Researcher: The starting design is a nanobody against a DUF1902 domain-containing protein from Candidatus Competibacteraceae.

Target: MTTLEIRAIWDDEAQVWYSVSDEVPGLCVEARTLDELIDIATALTPELLEANRMTPVDPVQLHITAERTTLAKAA

Nanobody: QVQLQESGGGLVQAGGSLRLSCAASERISLGSIMGWFRQGPGKEREFAAAIPWVLDSTYYADSVKGRFTISRDNDKNTVYLQMNSLKPDDTAVYYCAALQKYSIHRMRKGDGYDYWGQGTQVTVSS

In silico complex, binder last:
Amino acid sequence: MTTLEIRAIWDDEAQVWYSVSDEVPGLCVEARTLDELIDIATALTPELLEANRMTPVDPVQLHITAERTTLAKAA
Amino acid sequence: QVQLQESGGGLVQAGGSLRLSCAASERISLGSIMGWFRQGPGKEREFAAAIPWVLDSTYYADSVKGRFTISRDNDKNTVYLQMNSLKPDDTAVYYCAALQKYSIHRMRKGDGYDYWGQGTQVTVSS
Repeated sequence: MTTLEIRAIWDDEAQVWYSVSDEVPGLCVEARTLDELIDIATALTPELLEANRMTPVDPVQLHITAERTTLAKAA
Repeated sequence: QVQLQESGGGLVQAGGSLRLSCAASERISLGSIMGWFRQGPGKEREFAAAIPWVLDSTYYADSVKGRFTISRDNDKNTVYLQMNSLKPDDTAVYYCAALQKYSIHRMRKGDGYDYWGQGTQVTVSS
């Protein structure tokens, strides 16, 4: 099992999630929801790996972590 | 800095065909989407077609679907737009554009793209 790390980061100014990954070159995904970002990253990653001639012999899984900072208003 | 250069525009009679080409000066990023936009006389620039650089899916505006075909040649760093059954309403400056993100939301929006060509004129006479 080959595990690839992907970070999903919320851009509060643009109101989208975007992906960062050193292990999947060219993975540059932007989506309005985290679920949408995960779906796109899952579809794109095998194609990007193949295009870069990096396809592993093992099955691939994505480990996705999400980061979002938000304000908690005082009552 | 990616520079995009369109070619293949010109004058054609209604019902005719043209093939536009767009060559990139540098290697296009694998996660990119390439698009074609057009701006008719007195109109705002509008989406025509898009293709991801590493996926086979293609996207079209309703006004051109079935008549236009977008394609790519990754080895030549080039994207194409085959335009068939041309109509006078297709008269426009056609722009090639590159979006360095895979975003379905931004794919159809002109202000979402990062790099633009200078445009090539297509004129369809009746």

How does it sit?

Modeller: All structures and binding effects here are computed, not measured. Numbering runs sequentially along each chain, without an antibody scheme. In the nanobody's CDR3, Y102 forms backbone hydrogen bonds with target C28 and E30 and rests against target helix residues I40 and L44. Nanobody K101 and R106 form salt bridges with target E30. CDR2's V54 and L55 together cover target L44, E47 and L48, while CDR1's L30 meets target A51.

Researcher: What does L55E/Y102W do to those helix contacts?

Modeller: The mutant comes out far behind the start in the prediction, with no reliable pose. A carboxylate near target E47 may be repelled, or tryptophan may be too bulky.

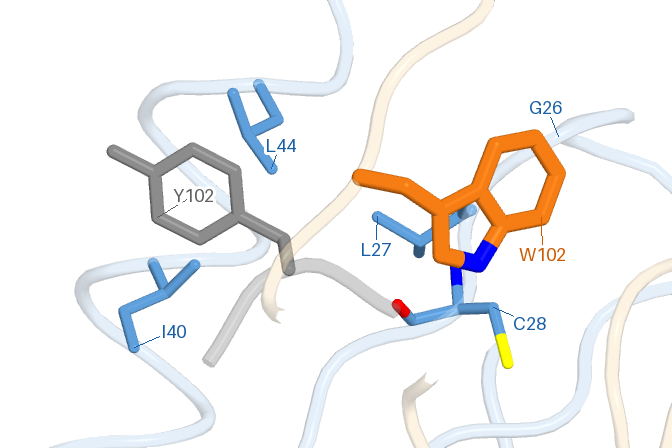
Y102W, with the old side chain gray, the new one orange, and target residues including C28, I40 and L44 blue. The close-ups each come from a single predicted structure, whose polar contacts are dashed; the description keeps to bonds found in a majority of the models.

Researcher: And S103Y, at a CDR3 serine that grazes target E30?

Modeller: It is predicted to bind more weakly than the start. Its placement is uncertain, but a ring may not fit there.

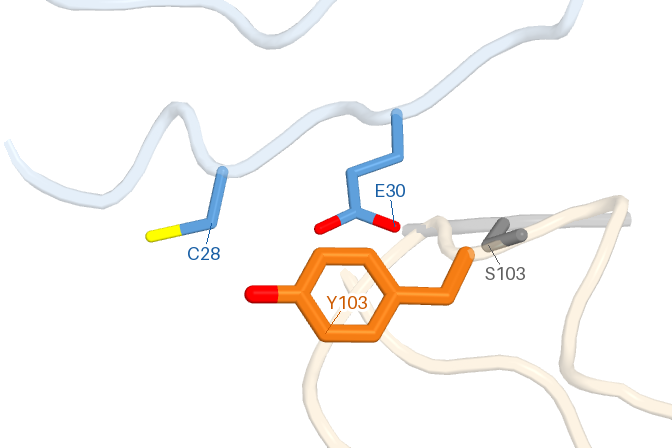
S103Y beside target C28 and E30.

Researcher: Y102L/H105F replaces the tyrosine and a CDR3 histidine lying against target R32. What happens?

Modeller: The pair is predicted to destabilize the complex, and no dependable pose emerges. Losing either the ring at 102 or a polar partner for the arginine could be responsible.

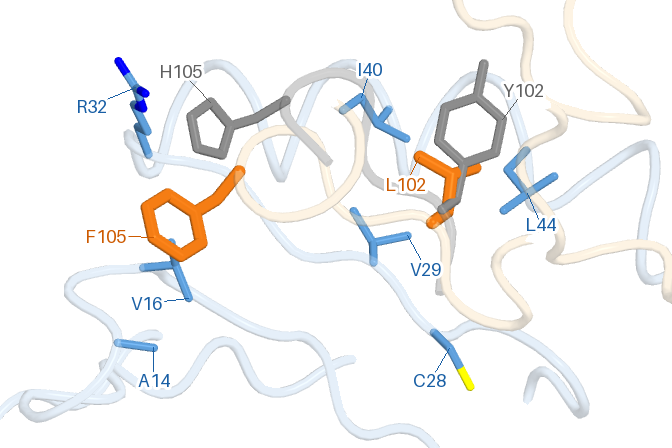
Y102L/H105F with target C28, V29, R32, I40 and L44.

Researcher: What about K101D/S103N, where both old residues meet target E30?

Modeller: In the prediction it falls behind the start. The new contacts are unresolved, though aspartate might repel that glutamate.

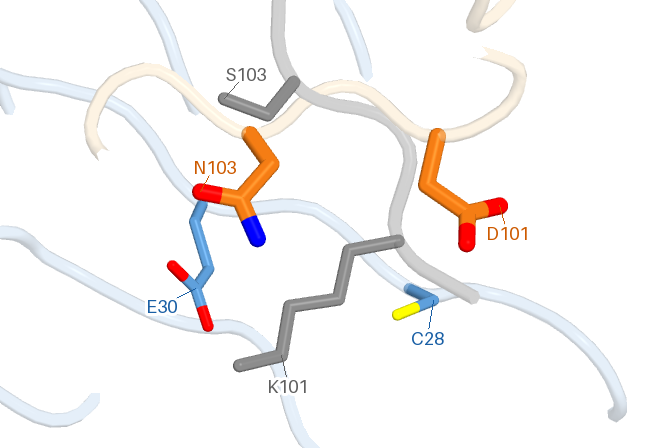
K101D/S103N near target C28 and E30.

Researcher: Y102F/R108I removes the tyrosine's hydroxyl and a CDR3 arginine with no lasting target contact. How does it fare?

Modeller: It is predicted to bind more tightly and becomes the running best. F102 keeps the backbone bonds and helix packing and adds target V29, while I108 makes no consistent contact. Phenylalanine probably suits this hydrophobic patch, although the two effects cannot be separated.

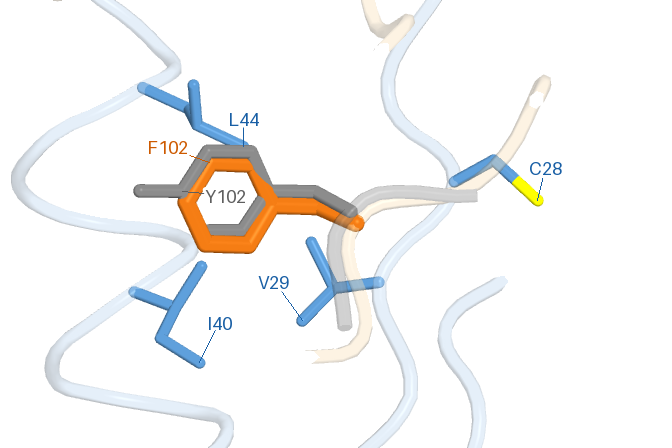
Y102F among target C28, V29, I40 and L44.

Researcher: In that design, S103 touches and hydrogen-bonds to target E30. What does S103W do?

Modeller: Predicted binding is much weaker, with no credible pose. As with tyrosine, a large ring probably crowds a spot that suits a small polar residue.

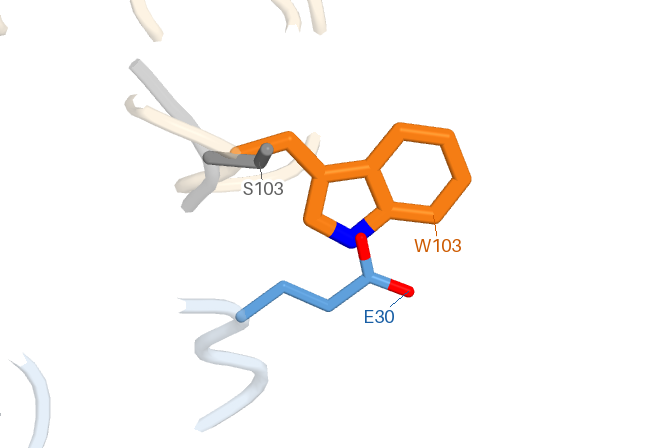
S103W next to target E30.

Researcher: And L30I/R106I, changing the contact with target A51 and a salt bridge to target E30?

Modeller: That mutant comes out behind the running best in the prediction. I30 reaches target E47 and L48 as well as A51, but I106 only brushes target E30. The lost bridge plausibly outweighs the extra packing.

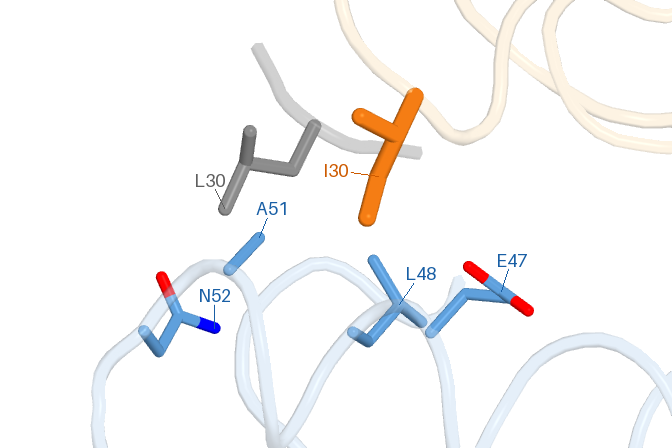
L30I with target E47, L48, A51 and N52.

Researcher: G31L/R106L replaces the same arginine and a CDR1 glycine that skims target G26 and L48. What follows?

Modeller: It is predicted to destabilize the complex severely. Without a trustworthy pose, I can only suggest crowding at 31, loss of the salt bridge, or both.

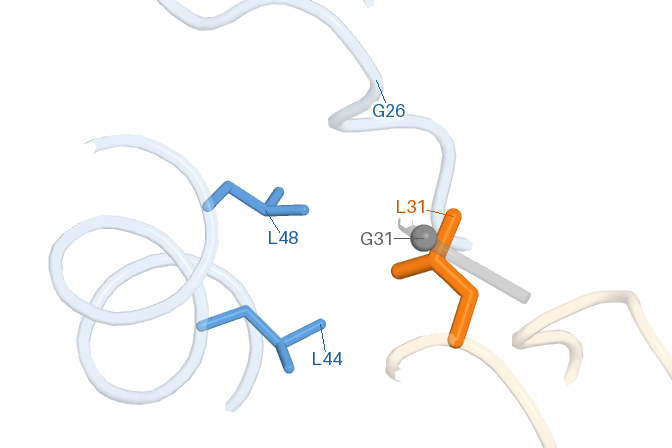
G31L beside target G26, L44 and L48.

Researcher: What of K101L/I104E in CDR3? K101 now rests on target C28, and I104 just reaches target E36.

Modeller: The prediction puts it far behind, with no settled placement. Bringing a glutamate near target E36 may cause repulsion, but the leucine's share is unknown.

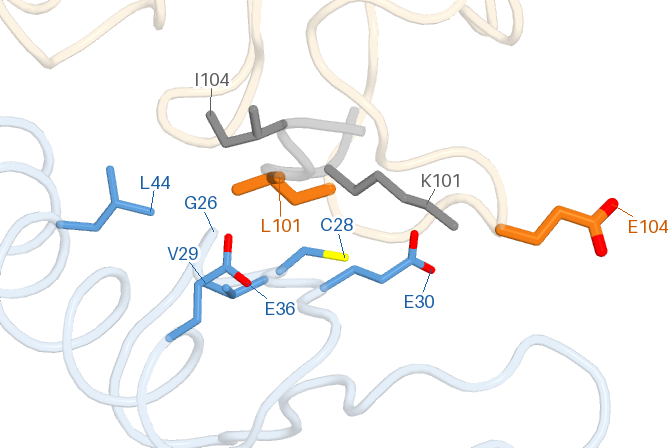
K101L/I104E laid onto the earlier design's pose, with target C28, E30 and E36.

Researcher: H105 lies against target R32 and hydrogen-bonds to it. How about H105D?

Modeller: This substitution is predicted to stabilize the complex and joins Y102F/R108I in the running best. D105 forms a salt bridge with target R32, so complementary charge is the likely reason.

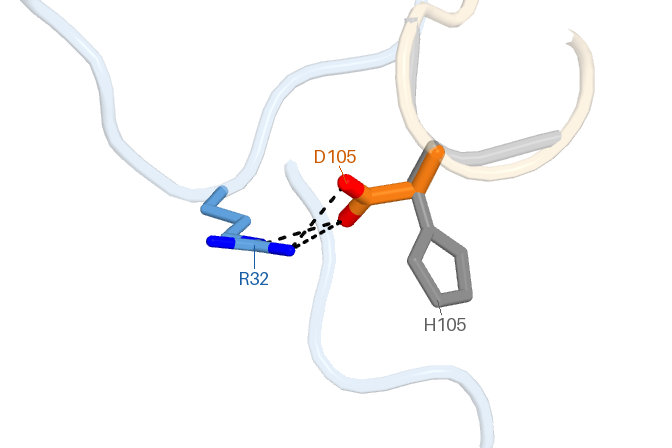
H105D with target R32.

Researcher: And F102K, replacing the ring against target V29, I40 and L44?

Modeller: It is predicted to bind far more weakly and cannot be placed reliably. Burying a charge among those hydrophobic side chains is probably costly.

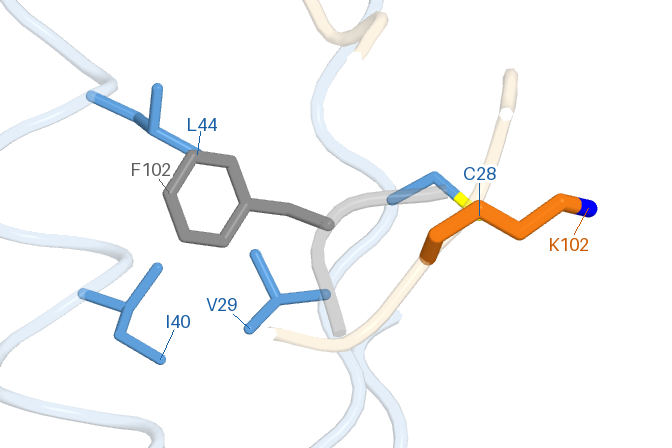
F102K overlaid on the earlier design's pose, with target V29, I40 and L44.

Researcher: G31V/R106P changes the glycine near target G26 and the arginine paired with target E30. Where does it land?

Modeller: Far behind the running best in the prediction, without a convincing pose. Proline cannot make the salt bridge and may distort CDR3, while valine may crowd CDR1.

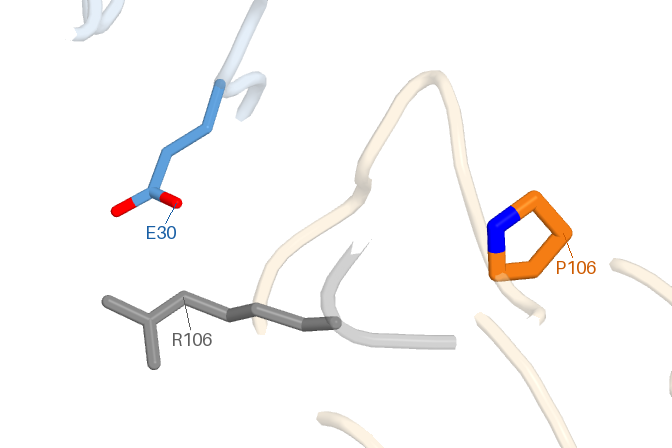
R106P laid onto the earlier design's pose, beside target E30.

Researcher: What about G31A/D105N, at that glycine and the aspartate paired with target R32?

Modeller: Much weaker binding is predicted. A31 still only skims target G26 and L48, and nanobody L55 gains contact with target A43, but N105 hardly reaches target R32. The lost salt bridge probably matters, though alanine may also strain the loop.

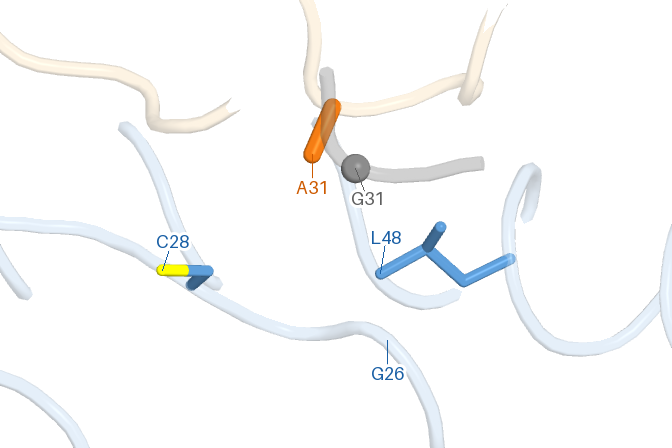
G31A near target G26, C28 and L48.

Researcher: Nanobody L30 sits against target A51. What does L30W do?

Modeller: It comes out ahead in the prediction and is carried forward. W30 keeps that packing and adds a hydrogen bond to the backbone of target A51, while nanobody L55 picks up target A43. Tryptophan's ring NH, a donor that leucine lacks, may explain the gain.

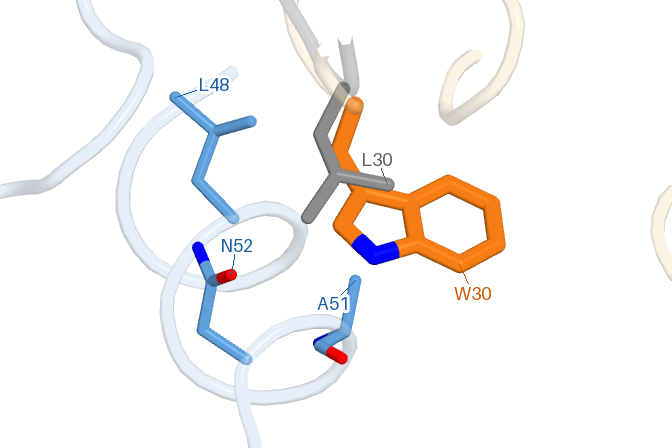
L30W with target L48, A51 and N52.

Researcher: And G31S/Q100E? The glycine lightly touches target G26 and L48, and CDR3's Q100 grazes target C28.

Modeller: Together they are predicted to destabilize the complex greatly. Yet S31 hydrogen-bonds to the backbone of target G26 and C28, nanobody S103 bonds to target E30, and E100 stays peripheral. W30 loses its hydrogen bond, but the contacts do not explain so large a drop.

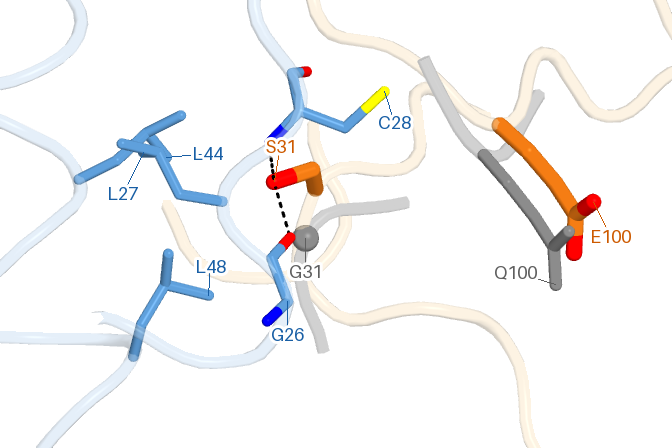
G31S/Q100E among target G26, C28, L44 and L48.

Researcher: S103M/R106T replaces a light contact and a salt bridge, both with target E30. What is the result?

Modeller: The mutant trails far behind in the prediction, and its pose is uncertain. Added bulk at 103 and lost charge at 106 could both contribute.

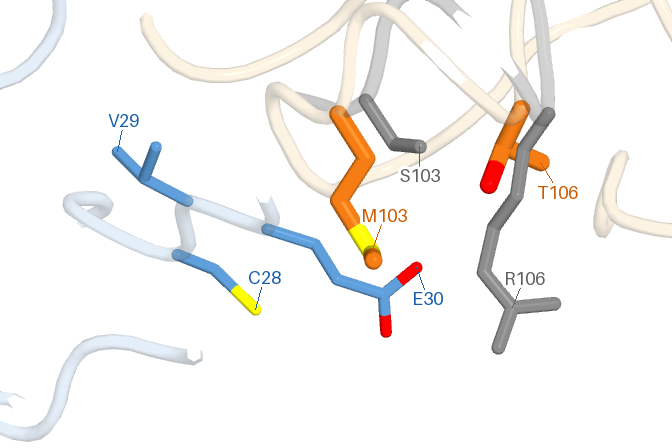
S103M/R106T overlaid on the earlier design's pose, with target C28, V29 and E30.

Researcher: What about Q100G/K101I? Q100 grazes target C28, while K101 touches target C28 and forms a salt bridge with target E30.

Modeller: It is predicted to bind more tightly and becomes the running best. G100 and I101 make only glancing contacts, the lysine's bridge is gone, and nanobody K109 comes near the like charge of target R32. These contacts do not account for the gain; a more comfortable loop shape is one possibility.

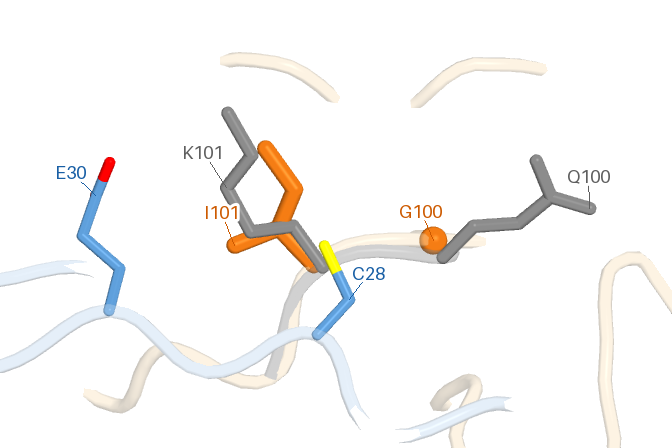
Q100G/K101I beside target C28 and E30.

Researcher: Which design is best overall?

Modeller: The one carrying L30W/Q100G/K101I/Y102F/H105D/R108I. It comes out far ahead of the start in the prediction, with a confidently modelled interface.

Its sequence: QVQLQESGGGLVQAGGSLRLSCAASERISWGSIMGWFRQGPGKEREFAAAIPWVLDSTYYADSVKGRFTISRDNDKNTVYLQMNSLKPDDTAVYYCAALGIFSIDRMIKGDGYDYWGQGTQVTVSS

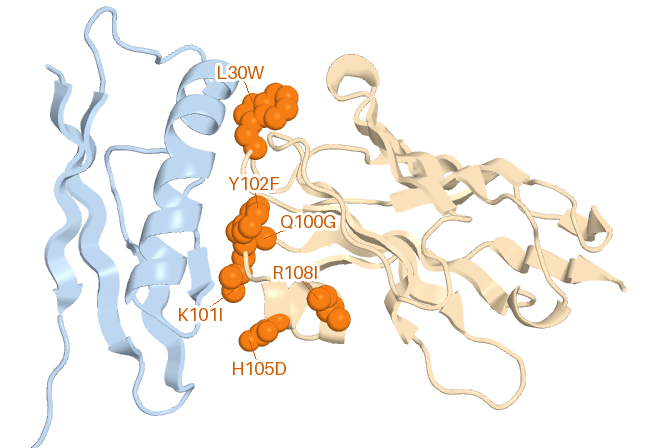
The whole final complex, with the target pale blue, the nanobody pale orange and side chains that differ from the start as orange spheres.

Researcher: So what does this target want from a binder?

Modeller: The predictions favor a CDR3 that pairs its backbone with target C28 and E30 and sets phenylalanine 102 against target V29, I40 and L44. Beside it they favor complementary charges: aspartate at 105 for target R32 and arginine at 106 for target E30. Along the helix, they favor tryptophan at nanobody position 30 against target A51, with hydrophobic V54 and L55 retained against target E47 and L44. Position 101 need not be charged, at least alongside glycine at 100.

They argue against lysine at 102 and large rings at 103. Keeping nanobody G31 and R106, and avoiding acids at 55 and 104, also looks prudent, though those positions change only in paired substitutions, so their individual importance remains an inference.